Side-chain replacements in a minibinder against Escherichia coli serine/threonine-protein phosphatase 1

The target is serine/threonine-protein phosphatase 1 of Escherichia coli, an enzyme that removes phosphate groups from proteins. Its site combines helices and loops, with tryptophans and leucines lying among several arginines.

Target sequence: MKQPAPVYQRIAGHQWRHIWLSGDIHGCLEQLRRKLWHCRFDPWRDLLISVGDVIDRGPQSLRCLQLLEQHWVCAVRGNHEQMAMDALASQQMSLWLMNGGDWFIALADNQQKQAKTALEKCQHLPFILEVHSRTGKHVIAHADYPDDVYEWQKDVDLHQVLWSRSRLGERQKGQGITGADHFWFGHTPLRHRVDIGNLHYIDTGAVFGGELTLVQLQ

Starting sequence of the 69-residue minibinder: MSEELEKIYEKAFKKEEERPEYNEIISQAYWDIVMFGEDPKESLEDLLDEEEKEDLKILVKAVKKEKEK

This is the structural model for those sequences.
Amino acid sequence: MKQPAPVYQRIAGHQWRHIWLSGDIHGCLEQLRRKLWHCRFDPWRDLLISVGDVIDRGPQSLRCLQLLEQHWVCAVRGNHEQMAMDALASQQMSLWLMNGGDWFIALADNQQKQAKTALEKCQHLPFILEVHSRTGKHVIAHADYPDDVYEWQKDVDLHQVLWSRSRLGERQKGQGITGADHFWFGHTPLRHRVDIGNLHYIDTGAVFGGELTLVQLQ
Amino acid sequence: MSEELEKIYEKAFKKEEERPEYNEIISQAYWDIVMFGEDPKESLEDLLDEEEKEDLKILVKAVKKEKEK
């Protein structure tokens, strides 16, 4: 099966002072602002990485989507970005609207055009980020890396990368993924982050009344 | 980050417990400019004393100068 390009992207950590990783934001801009303020994030020297799902459900989805334009922000594609792109391309909106895309319909016409343009750019978001940092090699994907052996550019099931919860559901098996030092995922809202071997699940339910997780990778 | 920005940032951060309105307004203004290029709303100034209003004016000018680099 041919993968859309780009699927994988590398980040050279030596270009940045600090690298911070955020769990699912889902339009929770105010929580993100507070976290960045308290960790003393410097947008002229530091990088913010998102696990995806920056839009839907929360109150400031358009503004969070617009953050992806900043040079100090990068992200992997989440299932909500994919649902939005698919809905706009097919003009079949029901799945996205049922999953919190109603903010798009509520926008004024000029803001809908801005959102549509920004969502179309999400086709360039990678599914997998490989970060080479001072603390090791980190791999970031929205939901899962659906293989027990990670390799750069390996052909994997991208639907599972965006949607799969099965690895987390089997947590008592306890084994990590080989090929990198740490794997970071969002997608499944949890009351507290869960760490199983070298697997780290950091969607802590910001949009559902939880506290947004922000992790310093470097 | 310029020395002016750093001074106001640190002042607001240190005042978080004592003067949370100041901290919140400075933080919000900072990020609105950094993220979206938007000036702070005039209604936010109503919550600030005269010294704090001057801090906000300095902040706005300094952040915009940094973004232009």

At the outset, binder helix 1 lies against target W37, H38, R40 and W44. Helix 2 also covers target W37 and extends across R33, P43, L67 and W72, while helix 4 meets target W44. All structures and binding outcomes described here are computational predictions, and none comes from an assay. Each design modifies the best binder so far, called the parent sequence.

1. When Y9M is assessed, the binder is predicted to outperform the starting sequence. In helix 1, the tyrosine rests against target W37 and R40 and hydrogen-bonds to the W37 backbone, whereas methionine keeps only the packing with W37. A flexible nonpolar chain may fit more easily here than a rigid ring, although the contacts alone do not explain the gain. This design becomes the parent sequence.

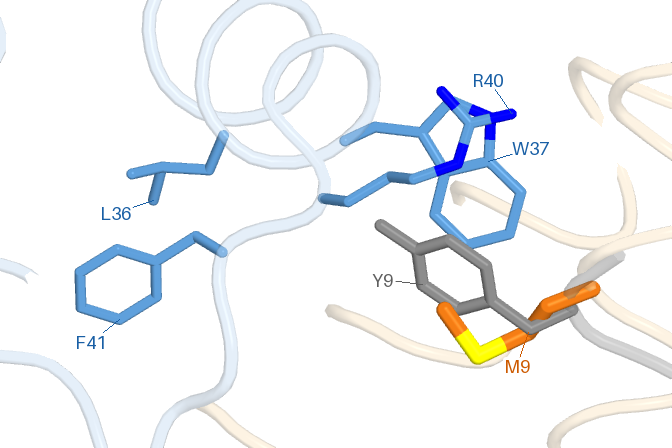
Y9M beside target L36, W37, R40 and F41, with the old side chain in gray, the new one in orange and target residues in blue. Each close-up shows one of several predicted models, with close polar atoms joined by dashes; some don't hold up in repeat predictions, and the text doesn't count them.

2. Predicted binding after F13K, E16F and E38T is weaker. In helix 1, F13 lies against target W37, H38 and R40; lysine retains only W37 and brings a positive charge near R40. Binder position 16 loses its hydrogen bond to target H38, and loop position 38 its salt bridge to target R63. Any of these changes could contribute, and none is kept.

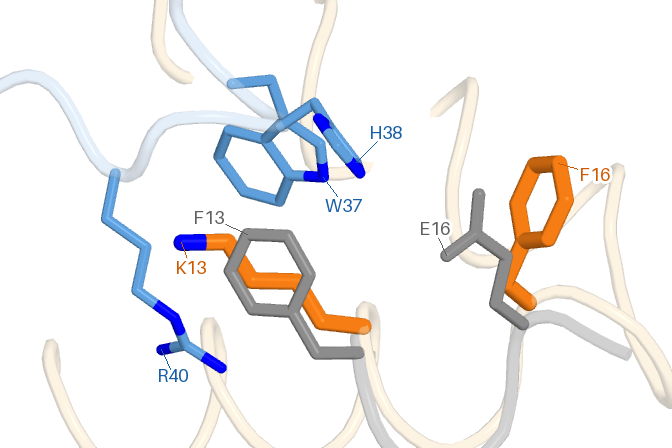
F13K and E16F with target W37, H38 and R40.

3. On the computed evidence, M9R is about neutral for binding. Methionine contacts target W37, and arginine extends this packing to R40, at the price of bringing like charges together. The two effects may offset one another. The parent sequence keeps M9.

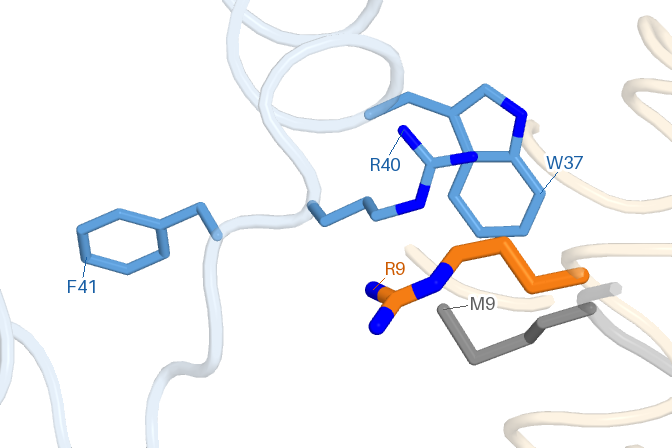
M9R with target W37, R40 and F41.

4. As for S27V, the binder is predicted to hold the target more loosely. Serine and valine both sit against target W37, but elsewhere binder E16 and N23 lose their hydrogen bonds to target H38 and W37, and binder E24 its salt bridge to target R34. The β-branched valine may suit helix 2 poorly and shift its seating. S27 stays.

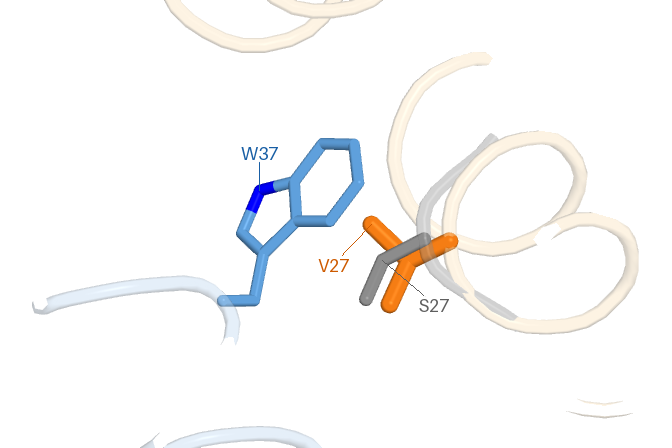
S27V beside target W37.

5. Put simply, F13M leaves modelled binding much as before. Methionine preserves the packing with target W37 and R40 but gives up H38, which also loses its hydrogen bond with binder E16. An aromatic ring thus appears dispensable at binder position 13. The parent sequence is unchanged.

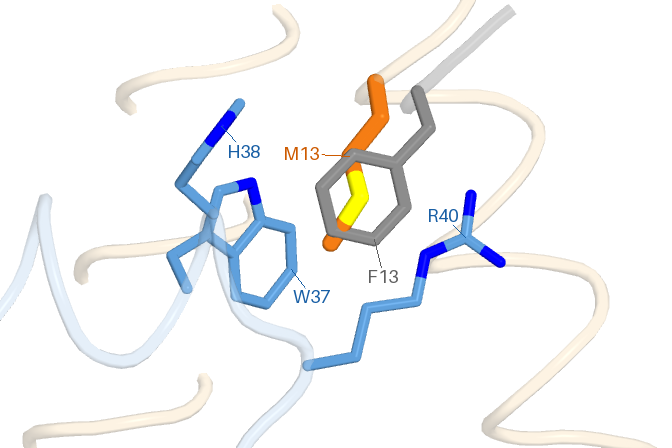
F13M with target W37, H38 and R40.

6. Assessed together, E16Q, S27Q and Q28E give a binder predicted to perform like the parent sequence. Binder Q16 loses the hydrogen bond to target H38, Q27 lies against target W37 as serine does, and position 28 only grazes target R33 in either form. The bond to H38 seems inessential, unless other changes compensate for it. None of the replacements is carried forward.

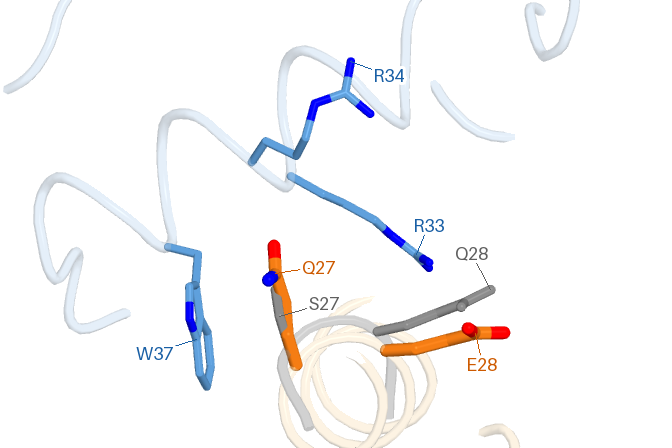
S27Q and Q28E with target R33, R34 and W37.

7. Computed binding after N23F is far weaker. The asparagine in helix 2 hydrogen-bonds to target W37, whereas phenylalanine can only lean on it. Binder I26 also loses contact with target W37, and binder W31 with target W72. The likely reading is that this spot suits a compact polar group, and that a bulky ring disturbs the packing along the helix. N23 is retained.

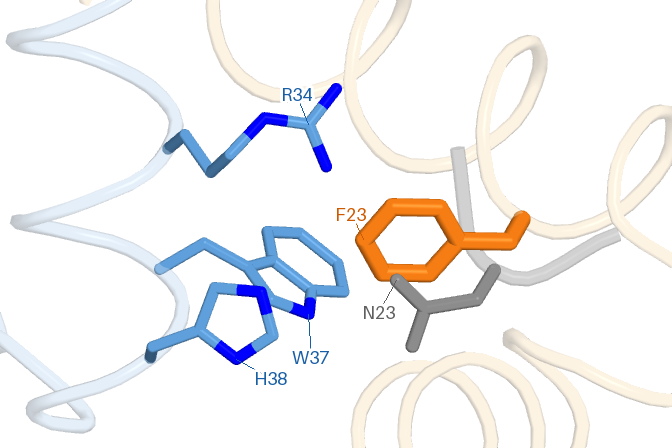
N23F with target R34, W37 and H38.

8. By the predictions, S27E, Q28E and Y30F together are a slight gain for binding. Binder E27 keeps serine's contact with target W37 and adds packing, a salt bridge and a backbone hydrogen bond with target R34, which loses its salt bridge to binder E24. Binder F30 reaches target P43 and W44 as well as W37, the tyrosine's sole partner, while position 28 still only skims target R33. Both charge pairing and wider nonpolar contact are plausible causes, but neither is isolated. All three replacements enter the parent sequence.

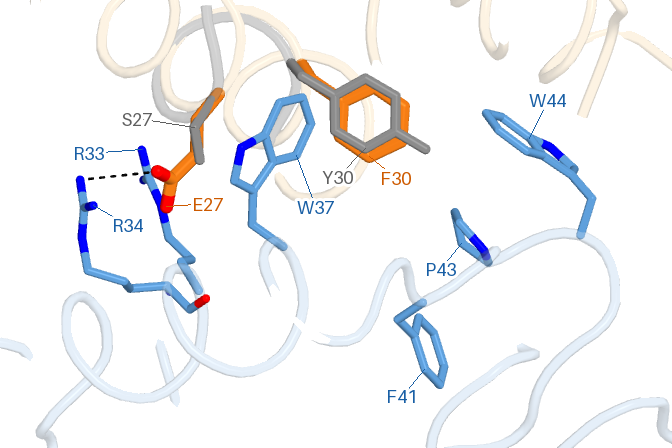
Y30F and S27E with target R33, R34, W37, F41, P43 and W44.

9. With F30I, V63I and E66V, the binder is expected to bind much more loosely. Isoleucine at position 30 keeps target W37 but no longer reaches P43 or W44. In helix 4, positions 63 and 66 touch target W44 both before and after. Removal of the broad ring is the most visible loss, although three new β-branched residues could also strain the helices. The design is set aside.

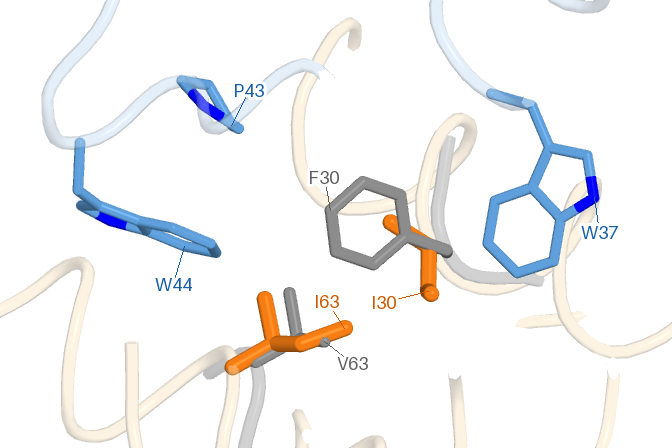
F30I and V63I with target W37, P43 and W44.

10. In short, M35I is predicted to leave the binder attached about as tightly as before. This helix 2 position keeps its packing with target L67 and W72 and its backbone hydrogen bond to target Q70, and trades packing against R33 for Q70. Target R33 meanwhile switches its salt bridge from binder D32 to E27. Either nonpolar side chain seems adequate, and M35 remains.

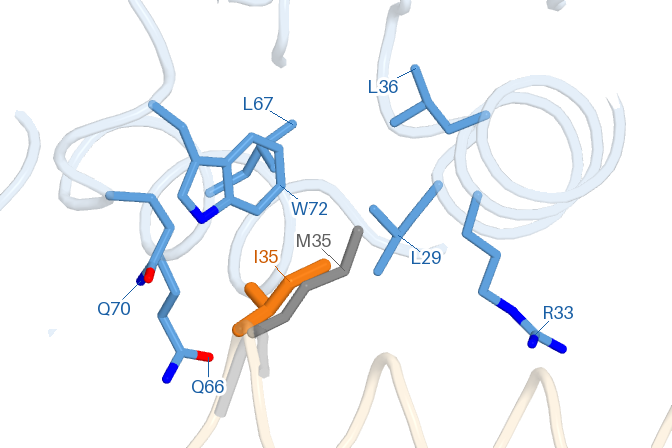
M35I with target R33, L67, Q70, W72 and nearby residues.

11. On assessment of M9G, E10Y and E27M, the modelled binder underperforms the parent sequence. Glycine gives up nearly all of methionine's contact with target W37 and R40, and tyrosine forfeits the salt bridge to R40. Binder M27 still lies against target R34 and W37, but without the salt bridge or hydrogen bond. Lost charge pairing and a helix loosened by glycine are both credible explanations. The parent sequence stands.

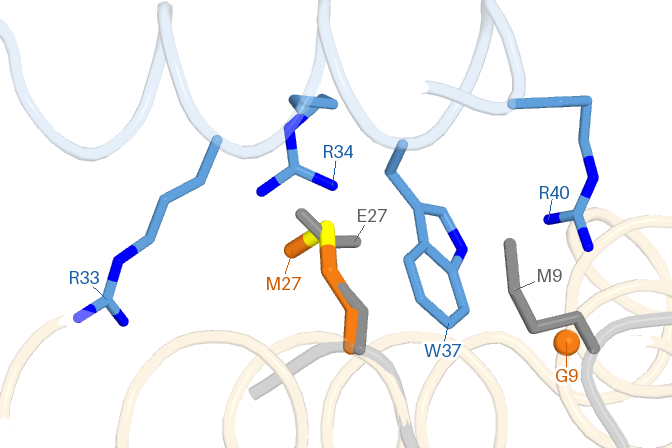
E27M and M9G with target R33, R34, W37 and R40.

12. Binding after F13D, V34S and V63Y is predicted to be far weaker. Aspartate forms a salt bridge with target R40 but surrenders phenylalanine's packing with W37, H38 and R40. Valine at binder position 34 sits against target P43, W44 and W72, whereas serine scarcely reaches the surface. Binder position 63 meets target W44 either way. The new charge pair probably cannot repay the loss of two nonpolar patches, though the individual effects are unresolved. None of the replacements is kept.

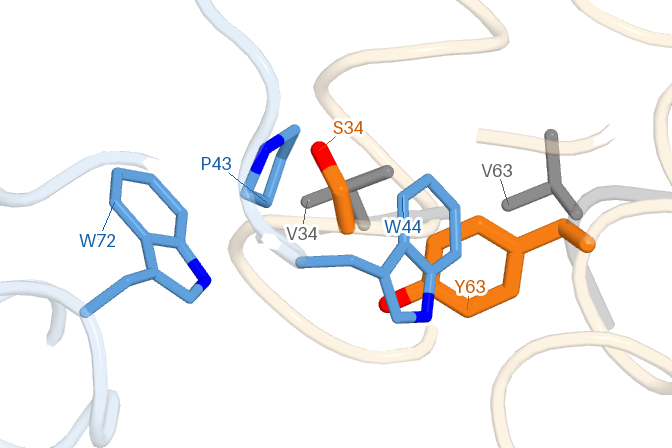
V34S and V63Y with target P43, W44 and W72.

13. As modelled, E66A is of little consequence for binding. Alanine touches target W44 as glutamate does and adds a backbone hydrogen bond to it, while binder V34 and V63 lose contact with that tryptophan. The acidic group appears unnecessary, but its removal brings no clear benefit, and E66 stays.

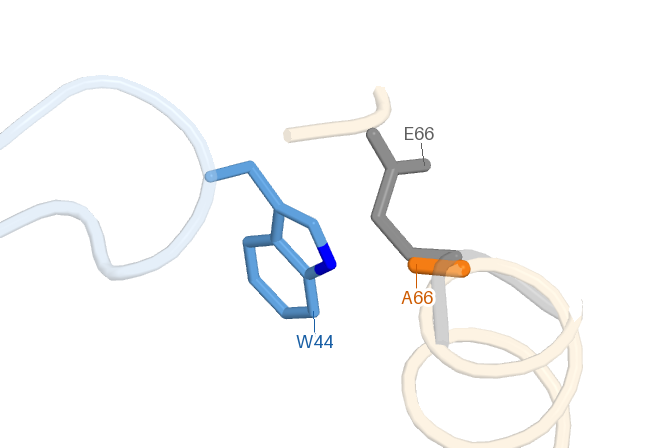
E66A beside target W44.

14. In the case of M9R, F13L and E66R, the binder is predicted to hold the target slightly more tightly. Binder R9 lies against target W37 and R40, as methionine does in this parent sequence, and adds hydrogen bonds to the backbone of target R40 and F41. Binder L13 preserves phenylalanine's contacts with target W37, H38 and R40, and R66 preserves glutamate's with target W44. Since M9R alone is about neutral in design 3, any benefit from it may depend on the surrounding sequence. All three replacements are carried forward.

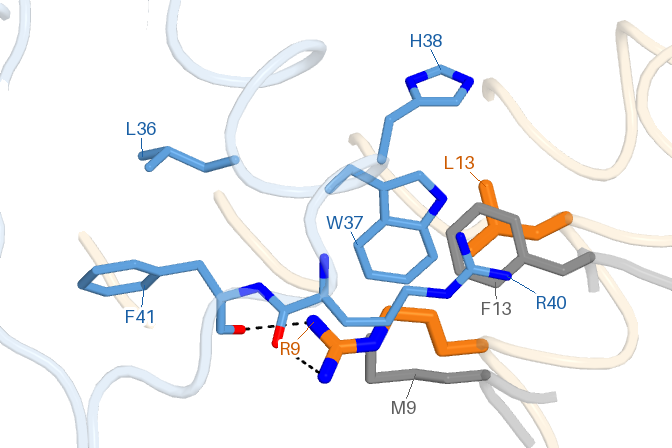
F13L and M9R with target L36, W37, H38, R40 and F41.

15. Stated plainly, K67L leaves predicted affinity about where it is. Leucine in helix 4 settles against target W44, which lysine only brushes, but binder V34 loses its own contact with that residue. One contact may simply substitute for the other, and K67 is retained.

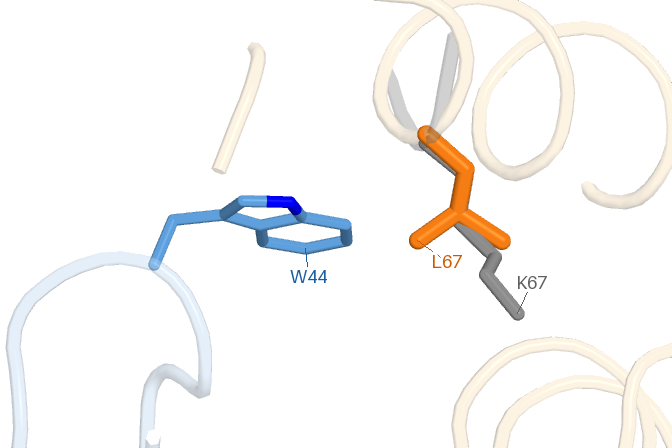
K67L beside target W44.

The best binder overall is design 14, which differs from the start by Y9R, F13L, S27E, Q28E, Y30F and E66R. Its predicted binding is far better than that of the starting sequence, and its interface is modelled with confidence.

Final sequence: MSEELEKIREKALKKEEERPEYNEIIEEAFWDIVMFGEDPKESLEDLLDEEEKEDLKILVKAVKKRKEK

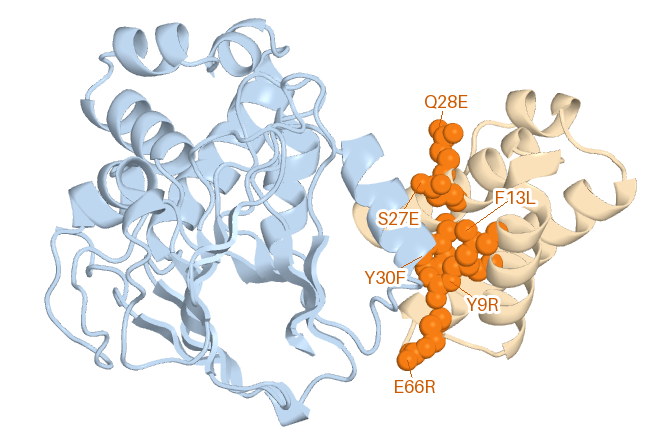
The whole final complex, with the target in pale blue, the binder in pale orange and side chains that differ from the start as orange spheres.

The predictions favor a binder that surrounds target W37 using positions 9, 13, 23, 26, 27 and 30. Position 9 suits a long, flexible methionine or arginine, position 13 a sizeable nonpolar residue, and position 23 a hydrogen-bonding asparagine. Binder F30 and V34 extend the nonpolar cover to target P43 and W44, and binder W31, M35 and F36 continue it across target L36, W72 and L67. Around this core, the favored design pairs binder E10, E27, D32 and E38 with target R40, R34, R33 and R63, respectively. Binder positions 66 and 67 appear more tolerant.

The clearest things to avoid, each predicted from a single replacement, are a bulky ring at position 23 and valine at position 27. Combined replacements argue less directly against a charge at 13, glycine at 9, smaller side chains at 30 and 34, and removal of the acids that face the target's arginines.